Client: This site on a DUF3307 domain-containing protein from Actinomycetes mixes charged and polar groups with greasy helical patches. How can an antibody Fv cover the hydrocarbon while satisfying its polar neighbors?

The target is MVFEGFLAHLAGDFLIQSEWMASKKTQRWWPAIVHGLTYTLPFLFITQSPWALAVISGTHIVIDRYRLARYVVWLKNWIAPRGWNPPWAKCTATGYPPEKEPGFAIGLLIVADNTMHLVINSVALTCLV

The starting Fv is VH: EVQLVQSGAEVKKPGASVKVSCKASGYYYYDNLYHWVRQAPGQGLEWMGRIDFDFDTTNYAQKFQGRVTMTRDTSISTAYMELSRLRSDDTAVYYCARYYYFYWGQGTLVTVSS VL: QSVLTQPPSVSEAPRQRVTISCSGSSSYIEKYDIHWYQQLPGKAPKLLIYYNNKRPAGVSDRFSGSKSGTSASLAISGLQSEDEADYYCAALDYDRETAVFGGGTKLTVL

The predicted pose of the binder on its target:
């Protein structure tokens, strides 16, 4: 079930997601909703639980619309030693500070975003089915 | 990489208004702040203000407060800067910039002449 | 009236090294990250150096930045005619979401 959820996530984000969804989902609700609903279609092969599917789609919509992964990225540095925990004002783009190379920071943010979705989906598939 | 494409050059008379557009394309995970910076002929760069594209909040330089309005249209990924009550000393190239000023538009020449 | 002071012009022969300074109060220079921009004639500014000494992808390693005490510096080695441009330092105020630009330095390659 968890491995099938991983494949469904990859299909939803990397095979089904159009360029329109990817480029607009952080700015407008409609592309975010369309992406979240189409993202969830592969999960129908794993479960028909309305609760699991609602959590998978709903969290994906909200996380993508508001780019919530950047807050998690920033917050994980909260426990870092002084000088390594920059203020949010420096980190609003990716959660990483601006001294980190932009392409690398964006790449790490994408990994963090995917990790958040995978964790949420795994909990939904194991606890709400 | 972000590409920022601005509207074309404009010629205005004193007292008029100008509205410059800045359309973003490319990566969608960059920051949500659009900065506007101008450069009078033969002079340096002058920060005018910024708009937060997600929350539609603005912060204007004191010099332009009351004359500048920054807006956005999320459906076409476009920011706008409108400067009113134009004077001859507002003749400049107007730039938009994003991601901590990493990425700049090509600039829009606004000429104010009587 | 600029918080950041740059020399109005510098010149140097091809293949040589030139340094452009950016000065301000010690508390200001120490507090803020300094970025450097190249502006070719008729073109938009292009980022050369961010966070005092880092180069973005695609910027030649001939460009380097440093910050010390009351000043920041941009160094350009192996000067080429294509380097003839205006160069600006900037201090970014992340809390206010603003930037302060230096007055600019015109580089002439002799």
């Amino acid at each position: 079930m968890v491995f099938e959820g991983f494949l469904a996530h990859l299909a939803g984000d990397f095979l089904i997601q159009s360029e329109w969804m990817a480029s607009k989902k952080t700015q407008r609700w409609w592309p975010a909703i369309v992406h979240g609903l189409t993202y969830t279609l592969p999960f129908l092969f794993i479960t028909q639980s309305p609760w699991a599917l609602a959590v998978i789609s709903g969290t994906h919509i909200v996380i993508d619309r508001y780019r919530l992964a950047r807050y998690v990225v920033w917050l994980k540095n909260w426990i870092a030693p002084r000088g390594w925990n920059p203020p949010w004002a420096k980190c609003t783009a990716t959660g990483y500070p601006p001294e980190k190379e932009p392409g690398f920071a964006i790449g790490l943010l994408i990994v963090a975003d995917n990790t958040m979705h995978l964790v949420i989906n795994s909990v939904a598939l194991t606890c709400l089915v | 990489e972000v590409q920022l494409v601005q509207s074309g050059a404009e010629v205005k008379k004193p007292g008029a208004s100008v509205k410059v557009s800045c359309k973003a394309s490319g990566y969608y995970y960059y920051d949500n702040l659009y900065h506007w910076v101008r450069q009078a002929p033969g002079q340096g760069l002058e920060w005018m203000g910024r708009i937060d594209f997600d929350f539609d909040t603005t912060n204007y330089a004191q010099k332009f407060q009351g004359r500048v309005t920054m807006t956005r249209d999320t459906s076409i990924s476009t920011a706008y800067m409108e400067l009113s009550r134009l004077r001859s000393d507002d003749t400049a190239v107007y730039y938009c910039a994003r991601y901590y000023y990493f990425y700049w538009g090509q600039g829009t020449l606004v000429t104010v002449s009587s | 009236q600029s918080v950041l002071t740059q020399p109005p012009s510098v010149s140097e022969a091809p293949r040589q090294r030139v340094t452009i300074s950016c000065s301000g109060s010690s508390s200001y220079i120490e507090k803020y990250d300094i970025h450097w921009y190249q502006q070719l004639p008729g073109k938009a500014p292009k980022l050369l150096i961010y966070y005092n000494n880092k180069r973005p992808a695609g910027v030649s390693d001939r460009f380097s930045g440093s910050k010390s005490g009351t000043s920041a510096s941009l160094a350009i080695s192996g000067l080429q005619s294509e380097d003839e441009a205006d160069y600006y330092c900037a201090a970014l105020d992340y809390d206010r979401e603003t930037a302060v630009f230096g007055g600019g330095t015109k580089l002439t390659v002799l």

Consultant: We can compare variants with their parent, the best design so far. Every structure and effect on binding here is computed, not measured. Antibody residues carry HC or LC, for heavy or light chain, and target residues have no prefix. Numbering is sequential along each chain.

Client: What about tyrosine in place of HC Asp31, which rests against Ala93?

Consultant: The calculation favors it, and it becomes the parent. The ring reaches Thr92 as well as Ala93, and HC Thr74 gains a backbone hydrogen bond to Lys24, though some other contacts lapse. Broader coverage may explain the gain.

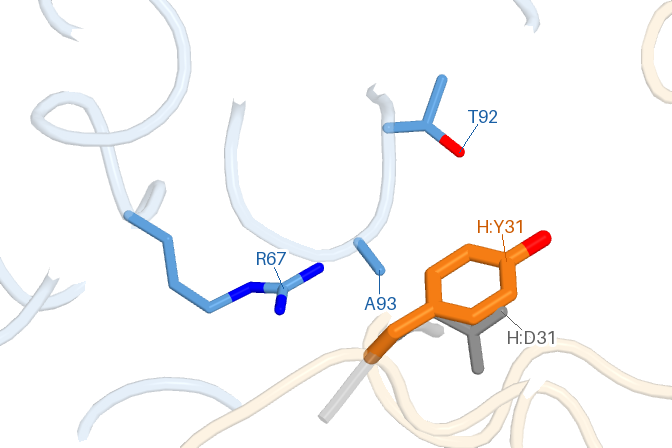
Tyrosine in place of HC Asp31 near Arg67, Thr92 and Ala93, with the old side chain gray, the new orange and target residues blue. In every panel, a dashed line is a polar contact in that particular model; the text goes by what most predictions agree on, which may be fewer bonds.

Client: Suppose aspartate returns at HC 31, with isoleucine in place of LC Tyr28, alanine in place of LC Tyr94 and glutamine in place of LC Glu97. LC Tyr94 lies against Ala89, Lys90 and Pro98; the other two LC residues have no consistent contact.

Consultant: That is strongly disfavored by the calculation, and no reliable binding mode emerges. Removing the LC Tyr94 ring could be costly, but its effect isn't isolated.

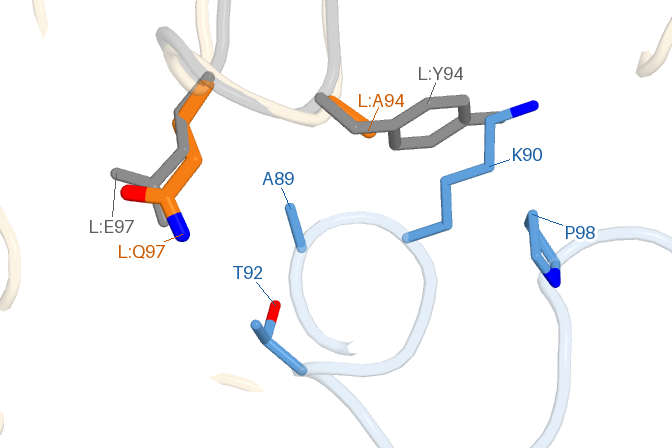
Alanine at LC 94 and glutamine at LC 97, with Ala89, Lys90, Thr92 and Pro98.

Client: Next are isoleucines in place of HC Tyr27 and HC Tyr30, both touching Ile106; serine in place of HC Asp54, salt-bridged to Arg67; and glutamate in place of LC Asp95, which grazes Ala89.

Consultant: The set is expected to help and is carried forward. HC Ile30 meets Arg67, Ile106 and Ile110, with a backbone hydrogen bond to Arg67, while HC Ile27 brushes Glu19 and Ser23. HC Ser54 bonds to the Thr26 backbone and, through its own backbone, to Arg65. LC Glu95 settles against Ala89. Better packing and hydrogen bonding may together outweigh the lost salt bridge.

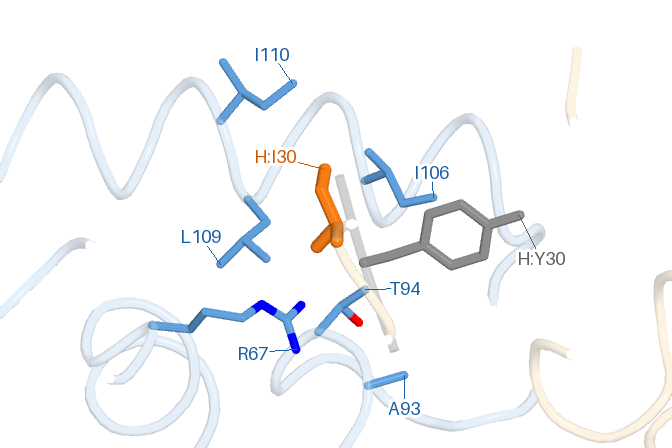
Isoleucine in place of HC Tyr30, with Arg67, Ile106, Leu109 and Ile110.

Client: And phenylalanine in place of HC Ser54, with its bonds to Thr26 and Arg65?

Consultant: It is computed to be highly unfavorable, leaving the Fv without a dependable placement. The ring offers no hydroxyl and is probably too bulky for this polar spot.

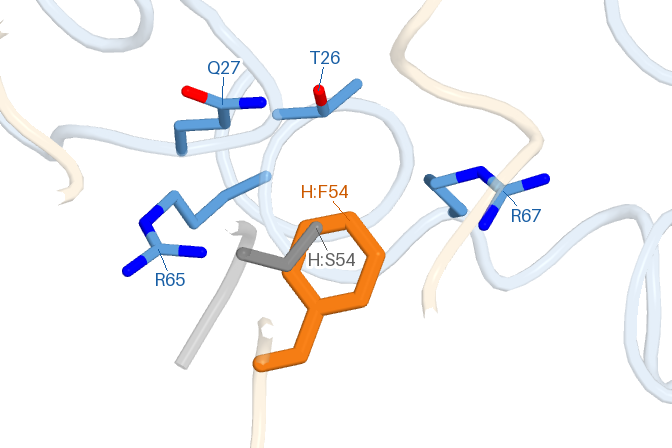
Phenylalanine in place of HC Ser54, with Thr26, Gln27, Arg65 and Arg67.

Client: Consider arginine in place of that serine, glycine in place of HC Tyr100 and phenylalanine in place of LC Tyr94. HC Tyr100 bonds to Thr92 and the Ala93 backbone; LC Tyr94 touches Ala89 and Lys90.

Consultant: Expect these to hurt badly; the model finds no trustworthy arrangement. Arginine brings bulk and positive charge near Arg65 and Arg67, while glycine removes a hydrogen-bonding ring. Either could contribute.

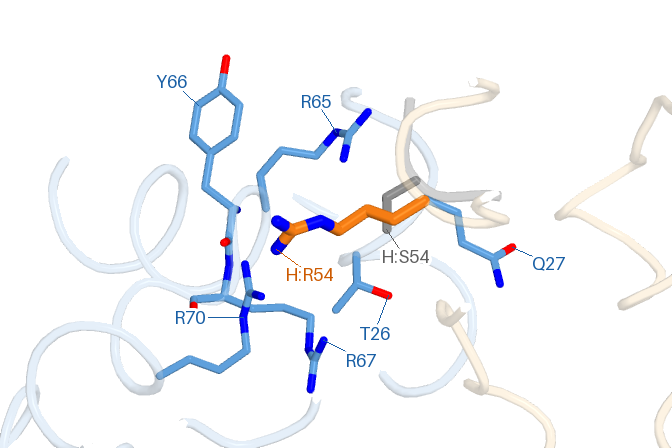
Arginine at HC 54, laid onto the parent's pose, with Thr26, Arg65 and Arg67.

Client: What about glycine in place of HC Ile30, aspartate in place of HC Tyr31 and glutamine in place of LC Glu97? That changes the residues on Arg67, Ile106 and Ile110 and on Thr92 and Ala93, plus one without a stable partner.

Consultant: This combination is computed to be favorable and becomes the parent. HC Gly30 keeps the backbone bond to Arg67, HC Asp31 touches Ala93, and LC Gln97 skims Thr92. HC Tyr29 now rests on Ile110, and HC Arg72 bonds to the Gln27 backbone. Glycine may let the loop reseat, though no substitution can take individual credit.

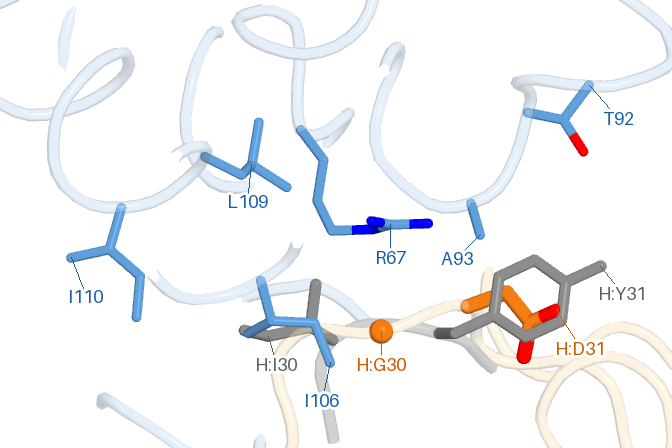
Glycine at HC 30 and aspartate at HC 31, with Arg67, Thr92, Ala93 and Ile110.

Client: Take arginine in place of HC Phe55, which lies on Tyr66; aspartate in place of LC Tyr50, bonded to the Glu99 and Glu101 backbones; phenylalanine in place of LC Tyr51, against Pro98 and Glu99; and methionine in place of LC Ala57, just reaching Glu101.

Consultant: The calculation heavily disfavors them and yields no convincing complex. Plausible causes include losing an aromatic pairing and putting a carboxylate beside the target's glutamates.

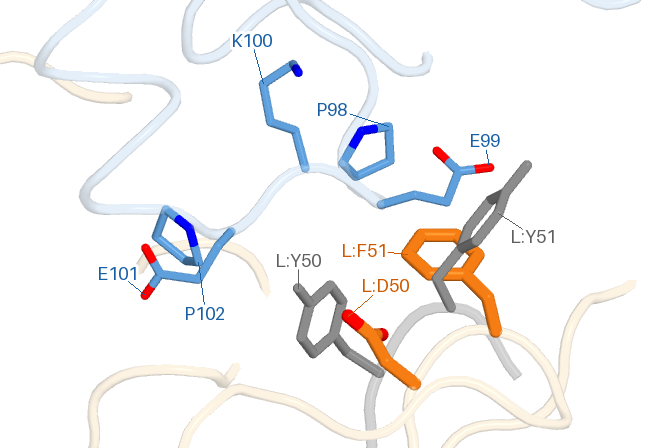
Aspartate at LC 50 and phenylalanine at LC 51, with Pro98, Glu99 and Glu101.

Client: How about arginine in place of LC Asp33, the salt-bridge partner of Lys90?

Consultant: That alone is expected to hurt greatly, and the docking becomes uncertain. A longer, positive side chain facing the lysine probably turns attraction into repulsion.

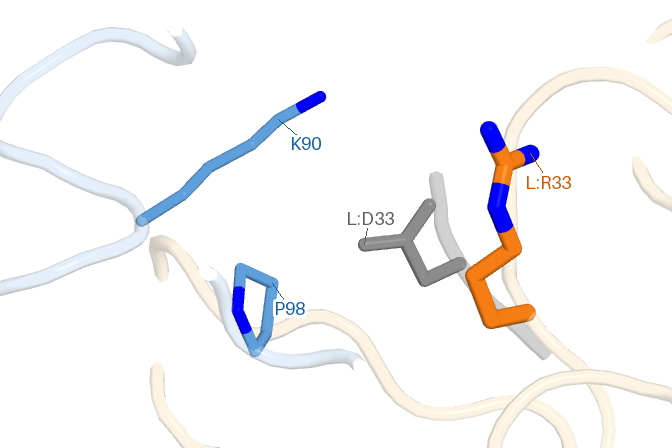
Arginine in place of LC Asp33, with Lys90 and Pro98.

Client: Now methionines in place of HC Tyr29 and HC Phe55, valine in place of HC Tyr99, and tryptophan in place of LC Tyr94. Respectively, the originals contact Arg67 and Ile110; Tyr66; Ala93, Thr94 and Pro102; and Ala89 and Lys90.

Consultant: Together they are computed to be very unfavorable. HC Met29 keeps the backbone bond to Arg67 but loses Ile110, HC Met55 hardly reaches Tyr66, HC Val99 has no lasting contact, and LC Trp94 retains only Lys90. Hydrophobicity alone seems insufficient without the original rings' shape.

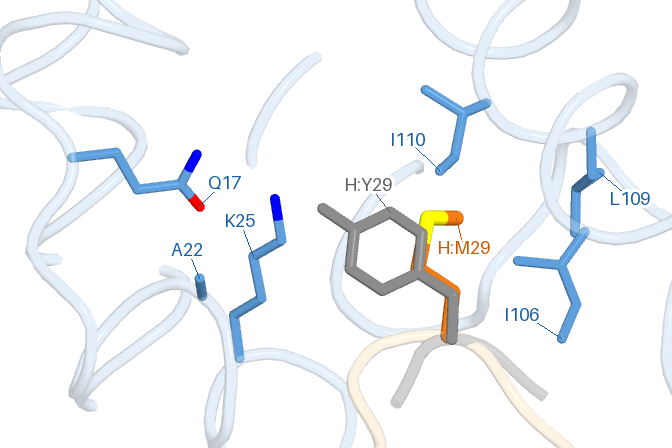
Methionine in place of HC Tyr29, with Ile106, Leu109 and Ile110.

Client: What does arginine do in place of HC Asn32, which hydrogen-bonds to Thr26 and Gln27?

Consultant: It is sharply disfavored by the calculation. Arginine merely grazes Gln27, HC Phe53 leaves that residue, and HC Ser54 loses its bonds. The long side chain apparently disrupts a network that the compact amide fits.

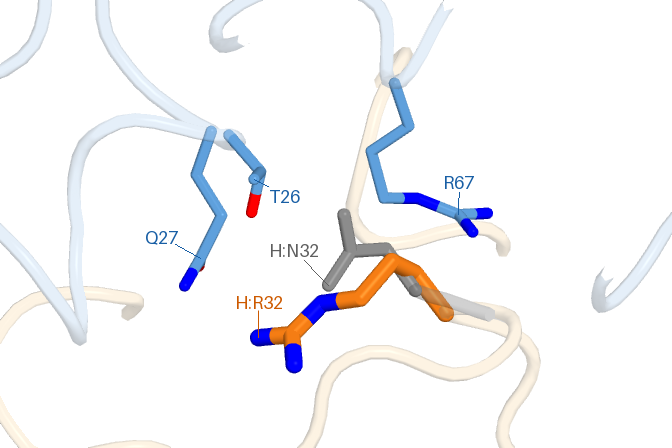
Arginine in place of HC Asn32, with Thr26, Gln27 and Arg67.

Client: Suppose we put arginine in place of HC Tyr28, isoleucine in place of HC Tyr29 and lysine in place of LC Tyr94. Those rings cover Ile106, Ile110, and Ala89 with Lys90, respectively.

Consultant: The set is expected to hurt severely, with no credible orientation. Charges beside greasy Ile106 and positive Lys90 look ill matched, although the causes can't be separated.

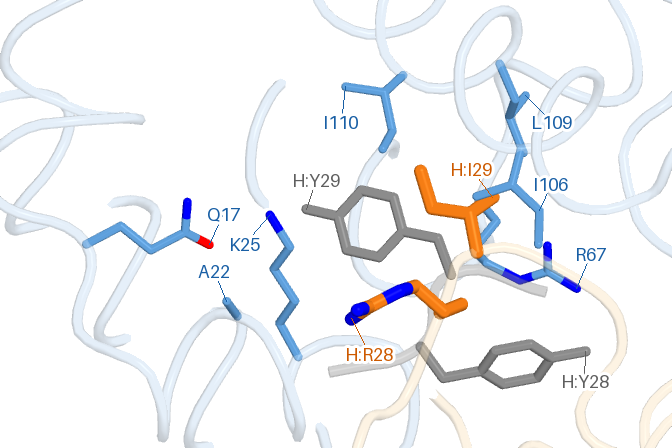
Arginine at HC 28 and isoleucine at HC 29, laid onto the parent's pose, with Arg67, Ile106 and Ile110.

Client: And valine in place of HC Asn32, glycine in place of HC Phe102 and tryptophan in place of LC Tyr94? HC Phe102 sits on the target's Pro102; the others meet Thr26 and Gln27, and Ala89 and Lys90.

Consultant: The calculation disfavors this by a wide margin and cannot place the Fv with assurance. Valine lacks the amide's hydrogen bonds and glycine uncovers the proline, so both are suspects.

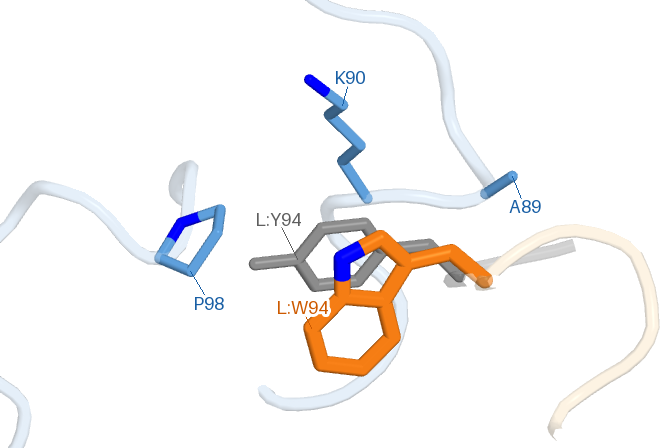
Tryptophan in place of LC Tyr94, with Ala89, Lys90 and Pro98.

Client: What if aspartate returns in place of HC Ser54, bonded to Thr26 and Arg65, along with aspartate in place of LC Glu95 and glutamate in place of LC Gln97, which skim Ala89 and Thr92?

Consultant: Those reversions are computed to be unfavorable. The Arg67 salt bridge returns, but the serine's bonds go, HC Asn32 loses Thr26 and Gln27, and HC Phe53 loses Gln27. LC Asp95 still skims Ala89, while LC Glu97 drifts off. The ion pair may not repay the disturbed network.

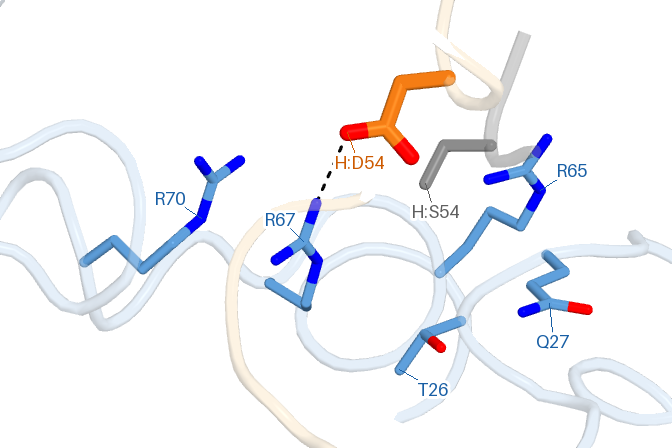
Aspartate in place of HC Ser54, with Thr26, Gln27, Arg65 and Arg67.

Client: How does phenylalanine fare in place of HC Tyr28, against Ile106?

Consultant: It is expected to help, giving a new parent. The ring stays on Ile106 and HC Ile27 closes on Ser23, although the bonds from HC Ser54 to Thr26 and HC Tyr100 to Thr92 disappear. A nonpolar neighbor probably has little use for the hydroxyl.

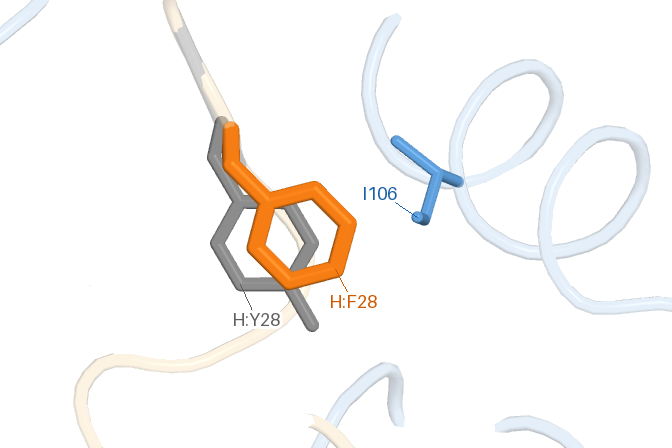
Phenylalanine in place of HC Tyr28, with Ile106.

Client: What about leucine in place of HC Asp31, beside Ala93?

Consultant: That is computed to be markedly unfavorable. Leucine still touches Ala93 and those lapsed bonds return, but HC Tyr29 leaves Thr26 and Arg67, and HC Ile27 leaves Ser23. Since aspartate and tyrosine both fit earlier parents, a polar group may matter, though the contacts don't show why.

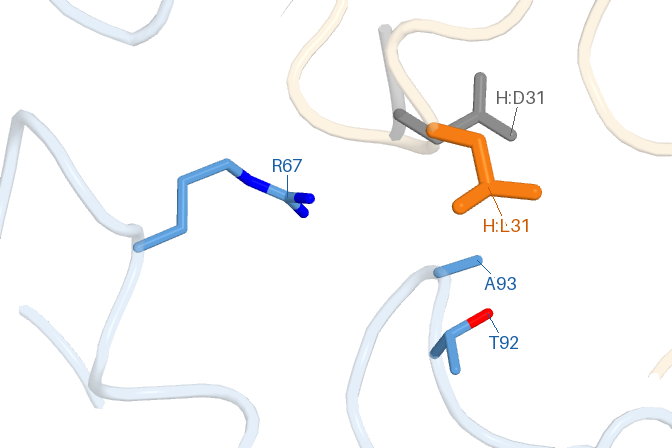
Leucine in place of HC Asp31, with Arg67, Thr92 and Ala93.

Client: And isoleucine in place of LC Glu95, at the edge of Ala89?

Consultant: The calculation is essentially indifferent, so the parent stays. Isoleucine also only brushes Ala89, and HC Tyr100 regains its bond to Thr92. This position seems too peripheral to matter much.

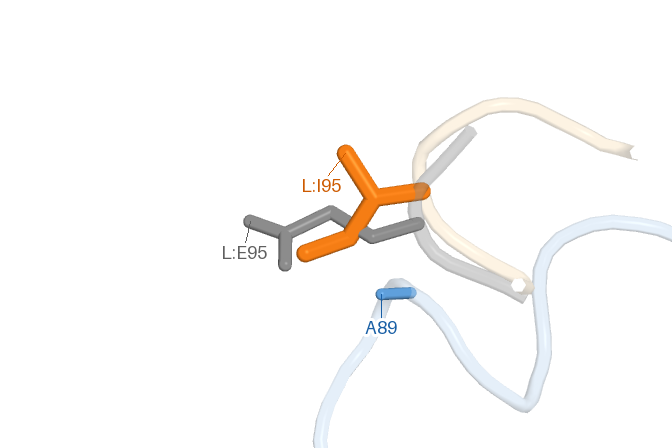
Isoleucine in place of LC Glu95, with Ala89.

Client: What of isoleucine in place of HC Tyr100, which lies on Ala93 and bonds to its backbone?

Consultant: It is disfavored by the calculation. Isoleucine holds no persistent contact, and LC Tyr94 loses Pro98. It probably lacks the reach, as well as the hydroxyl, to engage this loop.

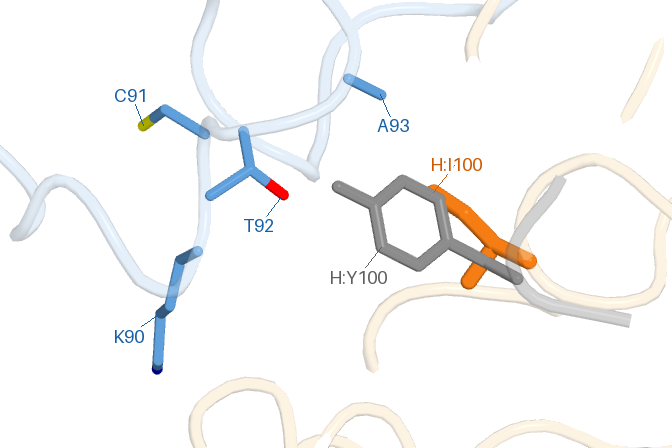
Isoleucine in place of HC Tyr100, with Lys90, Thr92 and Ala93.

Client: Which design comes out best?

Consultant: The parent that gained HC Phe28, which is strongly favored over the start and has a confidently predicted interface. It also carries HC Ile27, Gly30 and Ser54, and LC Glu95 and Gln97.

Its sequence is VH: EVQLVQSGAEVKKPGASVKVSCKASGIFYGDNLYHWVRQAPGQGLEWMGRIDFSFDTTNYAQKFQGRVTMTRDTSISTAYMELSRLRSDDTAVYYCARYYYFYWGQGTLVTVSS VL: QSVLTQPPSVSEAPRQRVTISCSGSSSYIEKYDIHWYQQLPGKAPKLLIYYNNKRPAGVSDRFSGSKSGTSASLAISGLQSEDEADYYCAALDYERQTAVFGGGTKLTVL

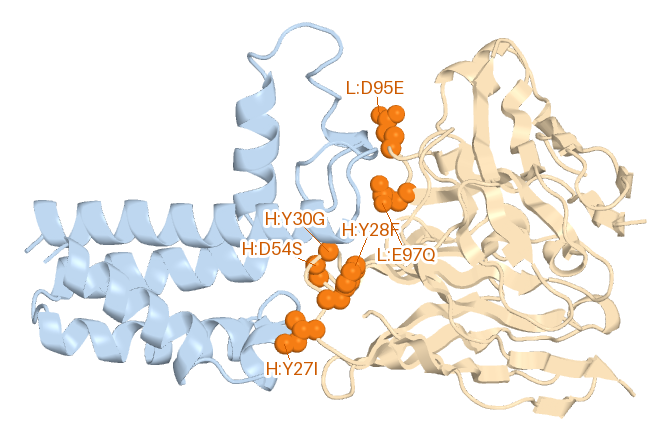
The final complex, with the target pale blue, the binder pale orange and side chains differing from the start as orange spheres.

Client: So what does this target want?

Consultant: The predictions favor rings at HC 28 and 29 over Ile106, Leu109 and Ile110, with backbone bonds from HC 29 and 30 to Arg67. They favor compact polar residues at HC 32 and 54 near Thr26, Gln27 and Arg65, tyrosine at HC 100 for Ala93, and aspartate at LC 33 opposite Lys90. Aromatics at HC 55, 99 and 102 and LC 50, 51 and 94 also look worth keeping, though they change only in groups. LC 95 appears tolerant. The predictions argue against bulk at HC 32 or 54, leucine at HC 31, and positive charge facing Lys90.